Client: My target is an MftR C-terminal domain-containing protein from Actinomycetes, possibly just one domain of it: MTPALRERELAKHDGLIEVVVRGLRDRGVPDGLAVLAARTGWAACHHAVPRWLAEPSTGLDAHLLQAFEDLRTLSR

The starting binder is a nanobody: EVQLAESGGGLVEPGGSLRLSCAASGRDYYFILMGWGRQAPGKQRELVATIFSDGTAYYVDSVKGRFTISRDNAKNTVYLQMNSLKPEDTAVYYCNAFAISPSLSSLGSWGQGTQVTVSS

Predicted starting complex, target first:
Amino acid sequence: MTPALRERELAKHDGLIEVVVRGLRDRGVPDGLAVLAARTGWAACHHAVPRWLAEPSTGLDAHLLQAFEDLRTLSR
Amino acid sequence: EVQLAESGGGLVEPGGSLRLSCAASGRDYYFILMGWGRQAPGKQRELVATIFSDGTAYYVDSVKGRFTISRDNAKNTVYLQMNSLKPEDTAVYYCNAFAISPSLSSLGSWGQGTQVTVSS
Repeated sequence: MTPALRERELAKHDGLIEVVVRGLRDRGVPDGLAVLAARTGWAACHHAVPRWLAEPSTGLDAHLLQAFEDLRTLSR
Repeated sequence: EVQLAESGGGLVEPGGSLRLSCAASGRDYYFILMGWGRQAPGKQRELVATIFSDGTAYYVDSVKGRFTISRDNAKNTVYLQMNSLKPEDTAVYYCNAFAISPSLSSLGSWGQGTQVTVSS
């Protein structure tokens, strides 16, 4: 995949995904895992925000952490 | 750091409309969420509406159908179109943003507020 085509594919996605993927790649995370992590984080945000609106006395950061903890508790 | 500048508040009669704007600035930050909260005299601040960078919006029940949130990602500006205003909508309205940098540091921030008064 050419650099120009890769940039075009990244531009089709939310700018957040691009920022997070770049940050993870700078930390040595392989591309596939970086994309998975970014998309998972995005989903966690969409899960947490409605809960934050319903319970705003708890900060958004705490709701985000709870979303990841909920995912972790699915492990056996 | 991140700066938020609200505008568009004012005095309107019940049933009237106002449009709030908030411009966000911050070097190297990507604004994941932008939104609005409000605080009436003697009450705790409550959330009103929030919008993701992809345009997905959420509203509290008391404003659904009357308020519309939108954003311009190129300008990092969020808007709140408030229609069918009621006296109970009277409050200071605060802009809110949640942002992330390429170093994966994140920041939540609130503006200084703009007064909205709905009175006959």

How does it sit?

Consultant: Against the target's helices. With each chain numbered sequentially, not by an antibody scheme, binder Y30 in CDR1 lies on target G15, L16 and V19. In CDR2, F52 rests on target W42, C45, H46 and V49, and Y58 hydrogen-bonds to target H46. Framework L47 covers target W52, L53 and P56. In CDR3, F98 meets target L60 and L64, while S103 and L104 reach target R27. All structures and outcomes here are computed predictions, not assay measurements.

Client: What about changing the binder's F to H at position 52 and Y to R at 59?

Consultant: That is computed to be strongly unfavorable, and no reliable pose emerges. F52 covers a largely nonpolar patch, whereas Y59 only grazes target L53. I suspect the polar histidine, but this mutant cannot separate the changes.

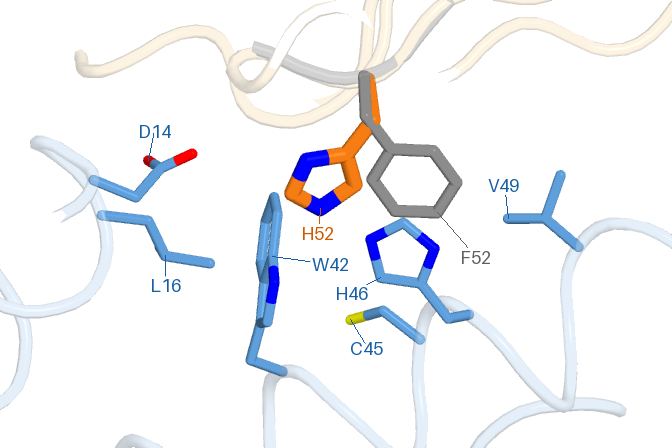
F to H at 52, overlaid on the earlier pose near target W42, C45, H46 and V49, with the old side chain gray, the new orange and target residues blue. These views use one predicted model apiece and draw its polar contacts as dashes; a bond that most other predictions lack is treated as absent in the text.

Client: F to L at 52 alone?

Consultant: The modelled interaction gets weaker. Leucine keeps target W42 and H46 but loses C45 and V49. It is hydrophobic too, but probably lacks the ring's breadth.

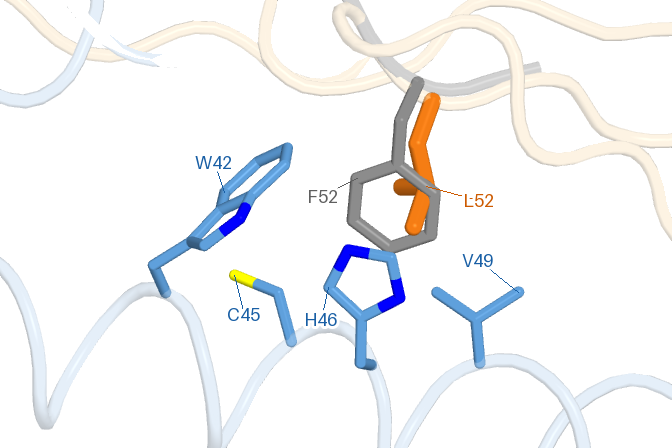
F to L at 52, with target W42, C45, H46 and V49.

Client: T to K at 50, with P to R at 102?

Consultant: The modelled interaction gets much weaker, with no dependable pose. Originally T50 touches target L53, and P102 in CDR3 brushes target V19 and G23. Long, charged side chains may suit neither nonpolar spot.

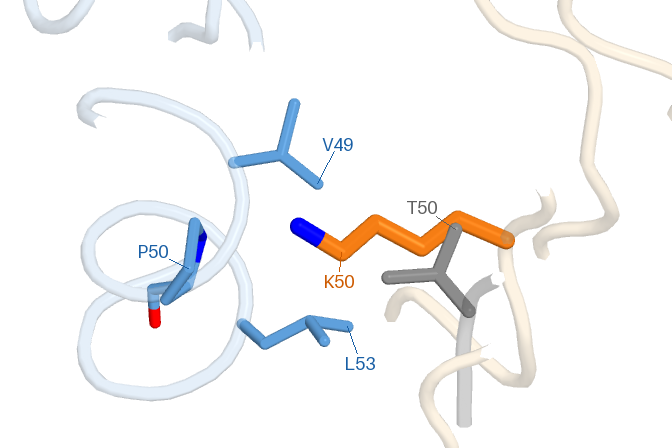
T to K at 50, with target V49, P50 and L53.

Client: T to D at 56, and F to L at 98?

Consultant: Together they are computed to be unfavorable. In CDR2, D56 keeps threonine's contact with target H46 and adds a hydrogen bond. But L98 loses target L64 and only skims L60, so the lost packing plausibly outweighs the bond.

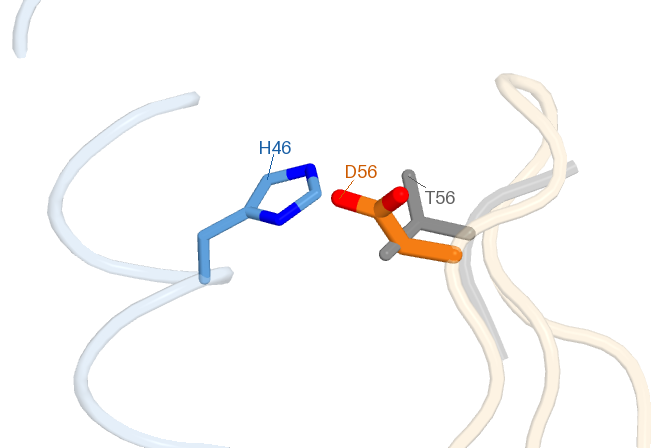
T to D at 56, with target H46.

Client: Y to E at 30, L to F at 33 and F to R at 52?

Consultant: This mutant is computed to be very unfavorable and has no trustworthy pose. Charges replace two rings that lie on mostly nonpolar surface, a likely cost. The change at 33, a CDR1 position touching target V49, cannot be judged separately.

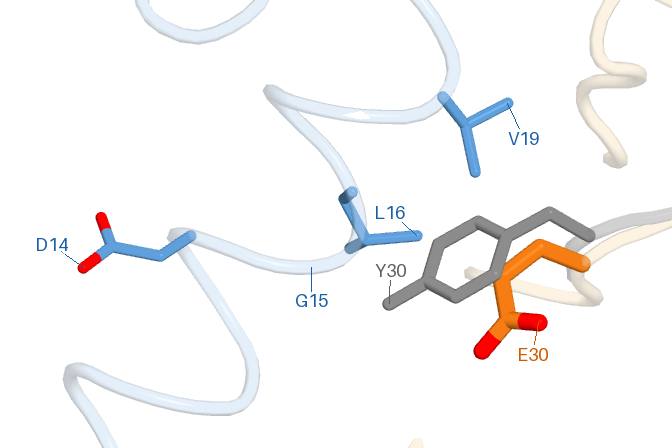
Y to E at 30, with target D14, G15, L16 and V19.

Client: Y to P at 58, plus I to D at 100?

Consultant: The modelled interaction weakens. Proline keeps target P50 but loses V49 and the hydrogen bond to H46. In CDR3, I100 grazes target L16, V19 and V20, while aspartate grazes only L16. The pose also shifts, and either change could be responsible.

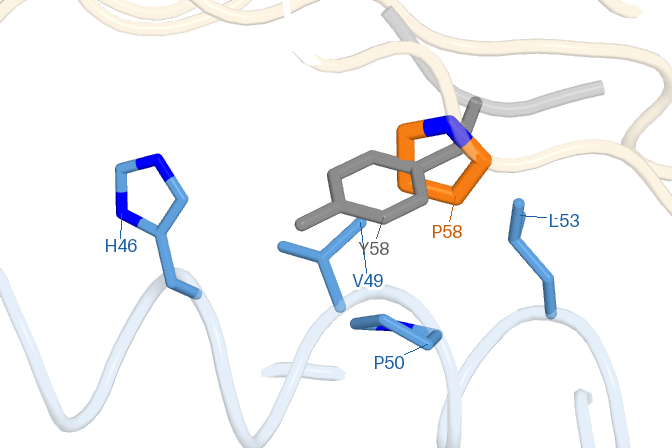
Y to P at 58, with target H46, V49, P50 and L53.

Client: Y to F at 30, S to N at 101 and L to P at 107?

Consultant: These are computed to be favorable, and the mutant replaces the starting design as the parent sequence. F30 stays on target G15 and L16, giving up V19 and the hydrogen bond to G15's backbone. In CDR3, position 101 still just brushes target V19, and 107 makes no lasting contact. Elsewhere, binder D28 gains a salt bridge with target R22, and P102 settles on target V19 and R22. The loops may sit better, but no single change can take the credit.

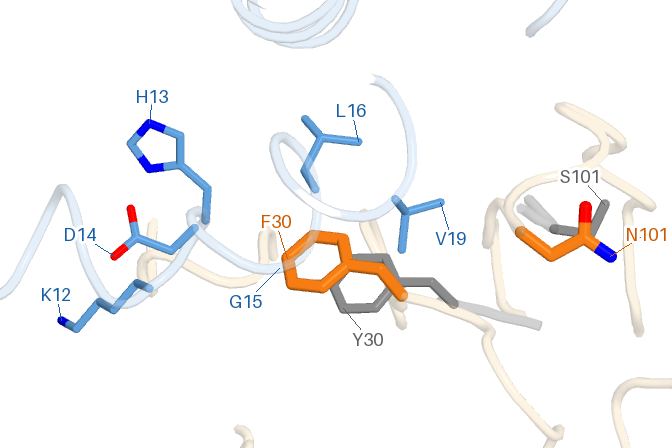
Y to F at 30 and S to N at 101, with target G15, L16 and V19.

Client: D to T at 28, F to Y at 52 and D to A at 54?

Consultant: The modelled interaction becomes far weaker, without a reliable pose. Threonine cannot form the salt bridge to target R22, tyrosine brings a hydroxyl to the W42 patch, and alanine offers less than D54 to rest on target K12 and W42. Any of these could matter.

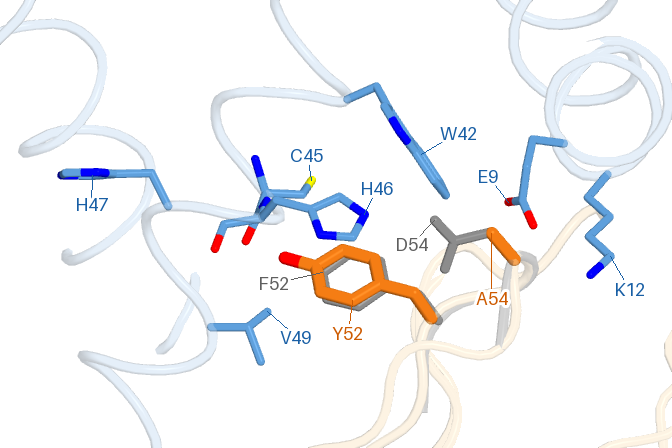
F to Y at 52 and D to A at 54, overlaid on the earlier pose near target K12, W42 and H46.

Client: F to N at 30?

Consultant: That is computed to be strongly unfavorable. Asparagine keeps target L16 but loses G15, and the bridge between binder D28 and target R22 disappears. Glycine leaves the helix surface exposed, which a flat ring probably covers better than a small amide.

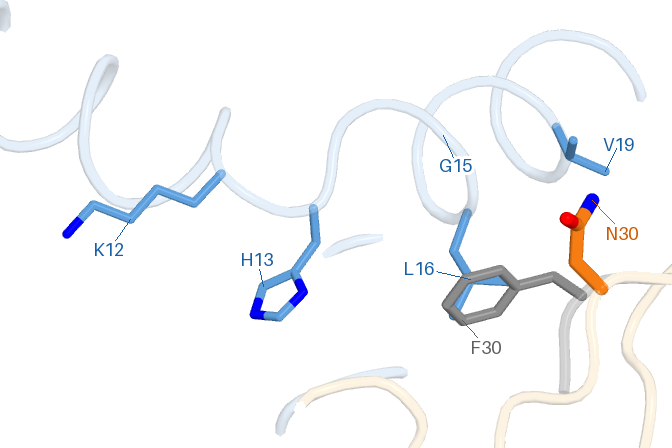
F to N at 30, with target G15, L16 and V19.

Client: D to N at 28, I to S at 32 and F to R at 52?

Consultant: The modelled interaction weakens greatly, and the pose is uncertain. The mutant removes the charge pairing with target R22, the CDR1 isoleucine against target L16 and W42, and the ring at 52. Their separate costs are unknown.

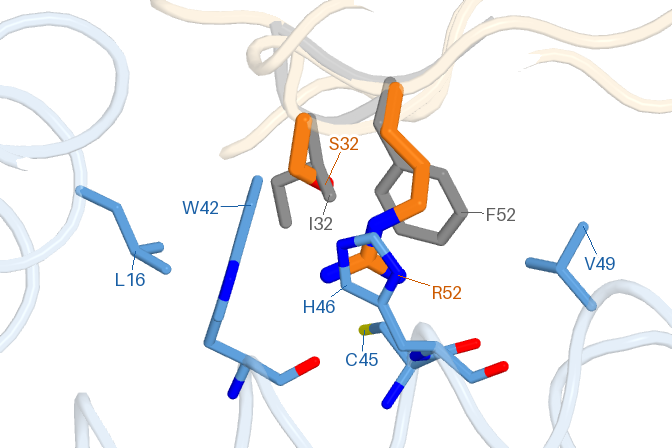
F to R at 52 and I to S at 32, overlaid on the earlier pose near target L16, W42 and V49.

Client: L to I at 33, S to V at 53 and N to D at 101?

Consultant: They are computed to be highly unfavorable, leaving no dependable pose. In the parent sequence, L33 touches target V49, S53 in CDR2 skims target K12, H13 and W42, and N101 grazes target V19. These modest contacts do not explain so large a loss.

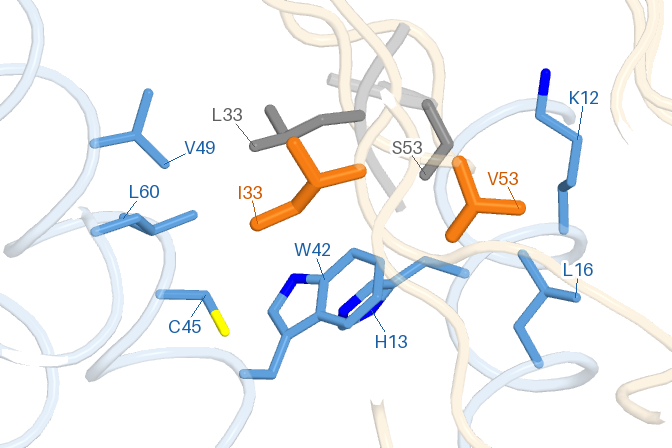
S to V at 53 and L to I at 33, with target K12, H13, W42 and V49.

Client: F to D at 52?

Consultant: The modelled interaction gets much weaker, and no convincing pose remains. A short, charged side chain presumably cannot cover target W42, C45 and V49, and is costly to bury.

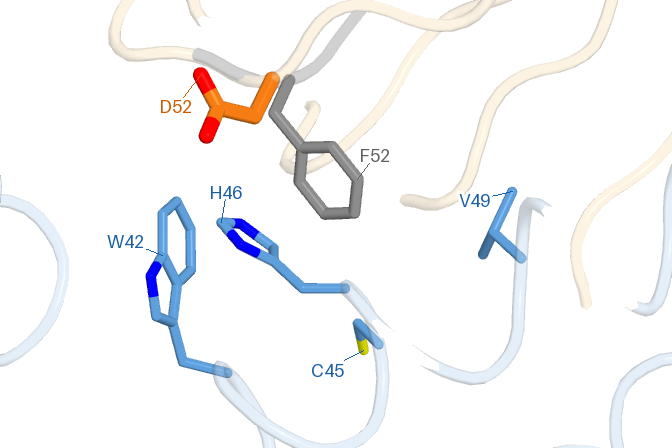
F to D at 52, with target W42, C45, H46 and V49.

Client: L to F at 33?

Consultant: The modelled interaction gets stronger, so this becomes the parent sequence. Leucine touches target V49, while phenylalanine also reaches W52 and L60, apparently filling spare hydrophobic space. So this change probably is not what sinks the earlier mutant containing it.

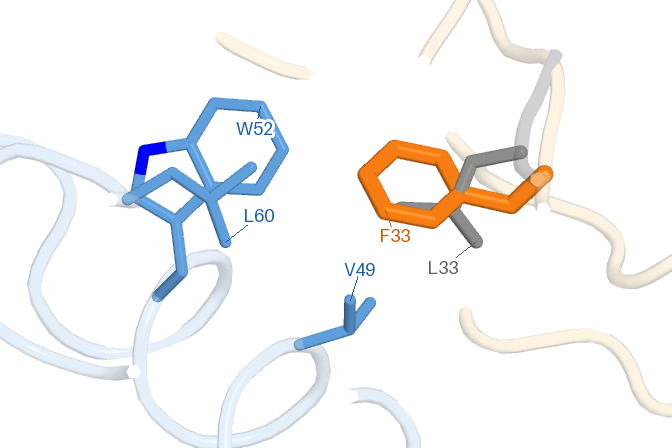
L to F at 33, with target V49, W52 and L60.

Client: S to K at 105 and G to L at 108?

Consultant: This CDR3 pair is computed to be favorable, and both join the parent sequence. Position 105 has no persistent contact before or after. L108 lies against target W52 and L60, where glycine has no side chain to offer. That makes leucine the likelier cause, though it is not tested alone.

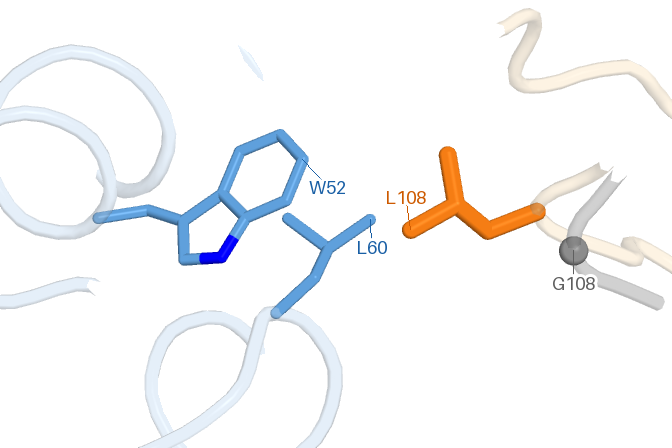
G to L at 108, with target W52 and L60.

Client: D to N at 54, N to R at 96 and F to I at 98?

Consultant: The modelled interaction is far weaker, with no reliable pose. Asparagine removes a like charge near target E9, but arginine adds bulk and charge where N96 brushes target W52, and isoleucine replaces a ring on target C45, L60 and L64. Disturbing that hydrophobic area is a plausible cause.

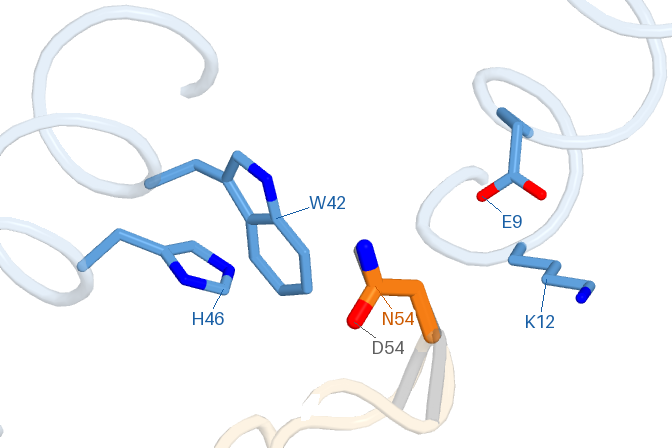
D to N at 54, overlaid on the earlier pose near target E9, K12 and W42.

Client: F to H at 52, this time alone?

Consultant: It is computed to be strongly unfavorable, again without a dependable pose. A ring is evidently not enough: histidine is probably too small and polar for this patch.

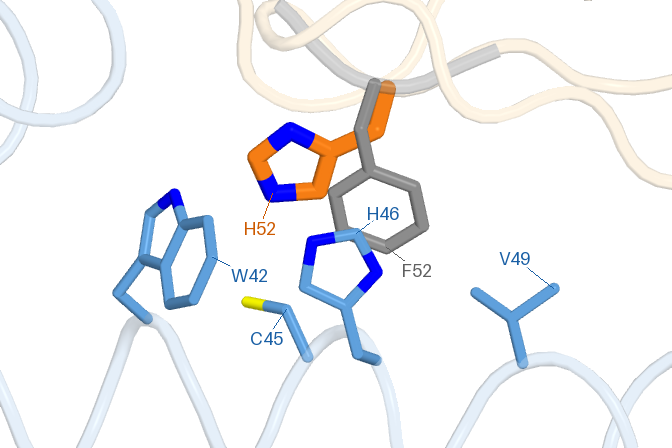
F to H at 52, with target W42, C45, H46 and V49.

Client: D to K at 54?

Consultant: The modelled interaction gets much weaker. Lysine avoids the like charge at target E9 and forms a salt bridge with D14, but the packing on target K12 and W42 is gone. The new bridge apparently does not compensate.

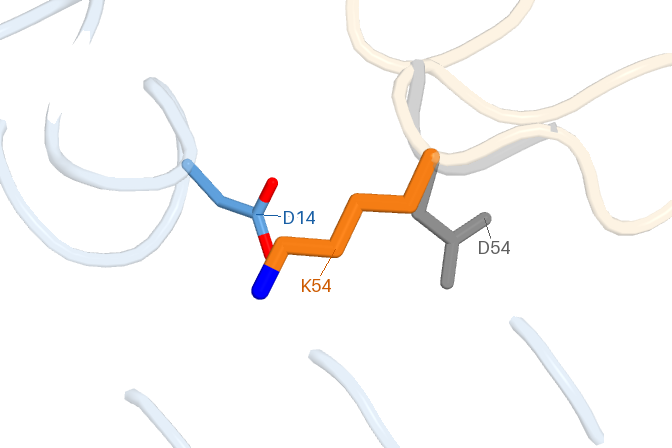
D to K at 54, with the old binder overlaid on the new pose near target D14.

Client: Which design comes out best?

Consultant: The parent sequence carrying F30, F33, N101, K105, P107 and L108. Its modelled interaction is far stronger than the starting design's, and its interface is confidently predicted: EVQLAESGGGLVEPGGSLRLSCAASGRDYFFIFMGWGRQAPGKQRELVATIFSDGTAYYVDSVKGRFTISRDNAKNTVYLQMNSLKPEDTAVYYCNAFAINPSLKSPLSWGQGTQVTVSS

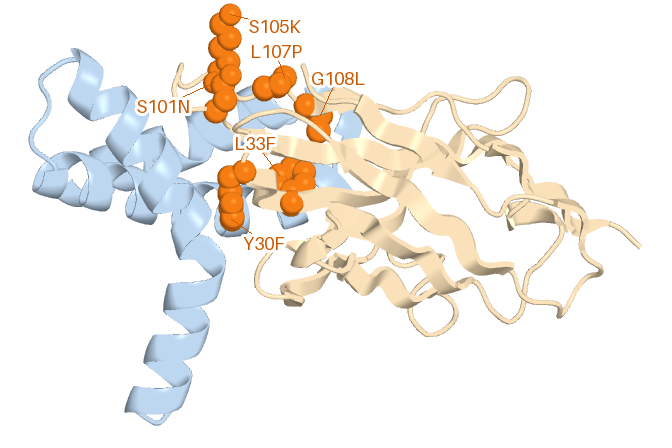
The final complex, with the target pale blue, the binder pale orange and side chains that differ from the start as orange spheres.

Client: So what does this target want?

Consultant: The predictions favor broad hydrophobic coverage. That means phenylalanine at binder position 52 over target W42, C45, H46 and V49, a ring at 30 over target G15 and L16, and phenylalanine at 33 reaching target W52 and L60. With less certainty, since these change only in combinations, they favor L108 on that same patch, F98 on target L60 and L64, and Y58 bonding to target H46. They disfavor smaller or polar replacements at 30 and 52, and lysine for aspartate at 54. Here, a new hydrogen bond or salt bridge does not appear to pay for lost packing.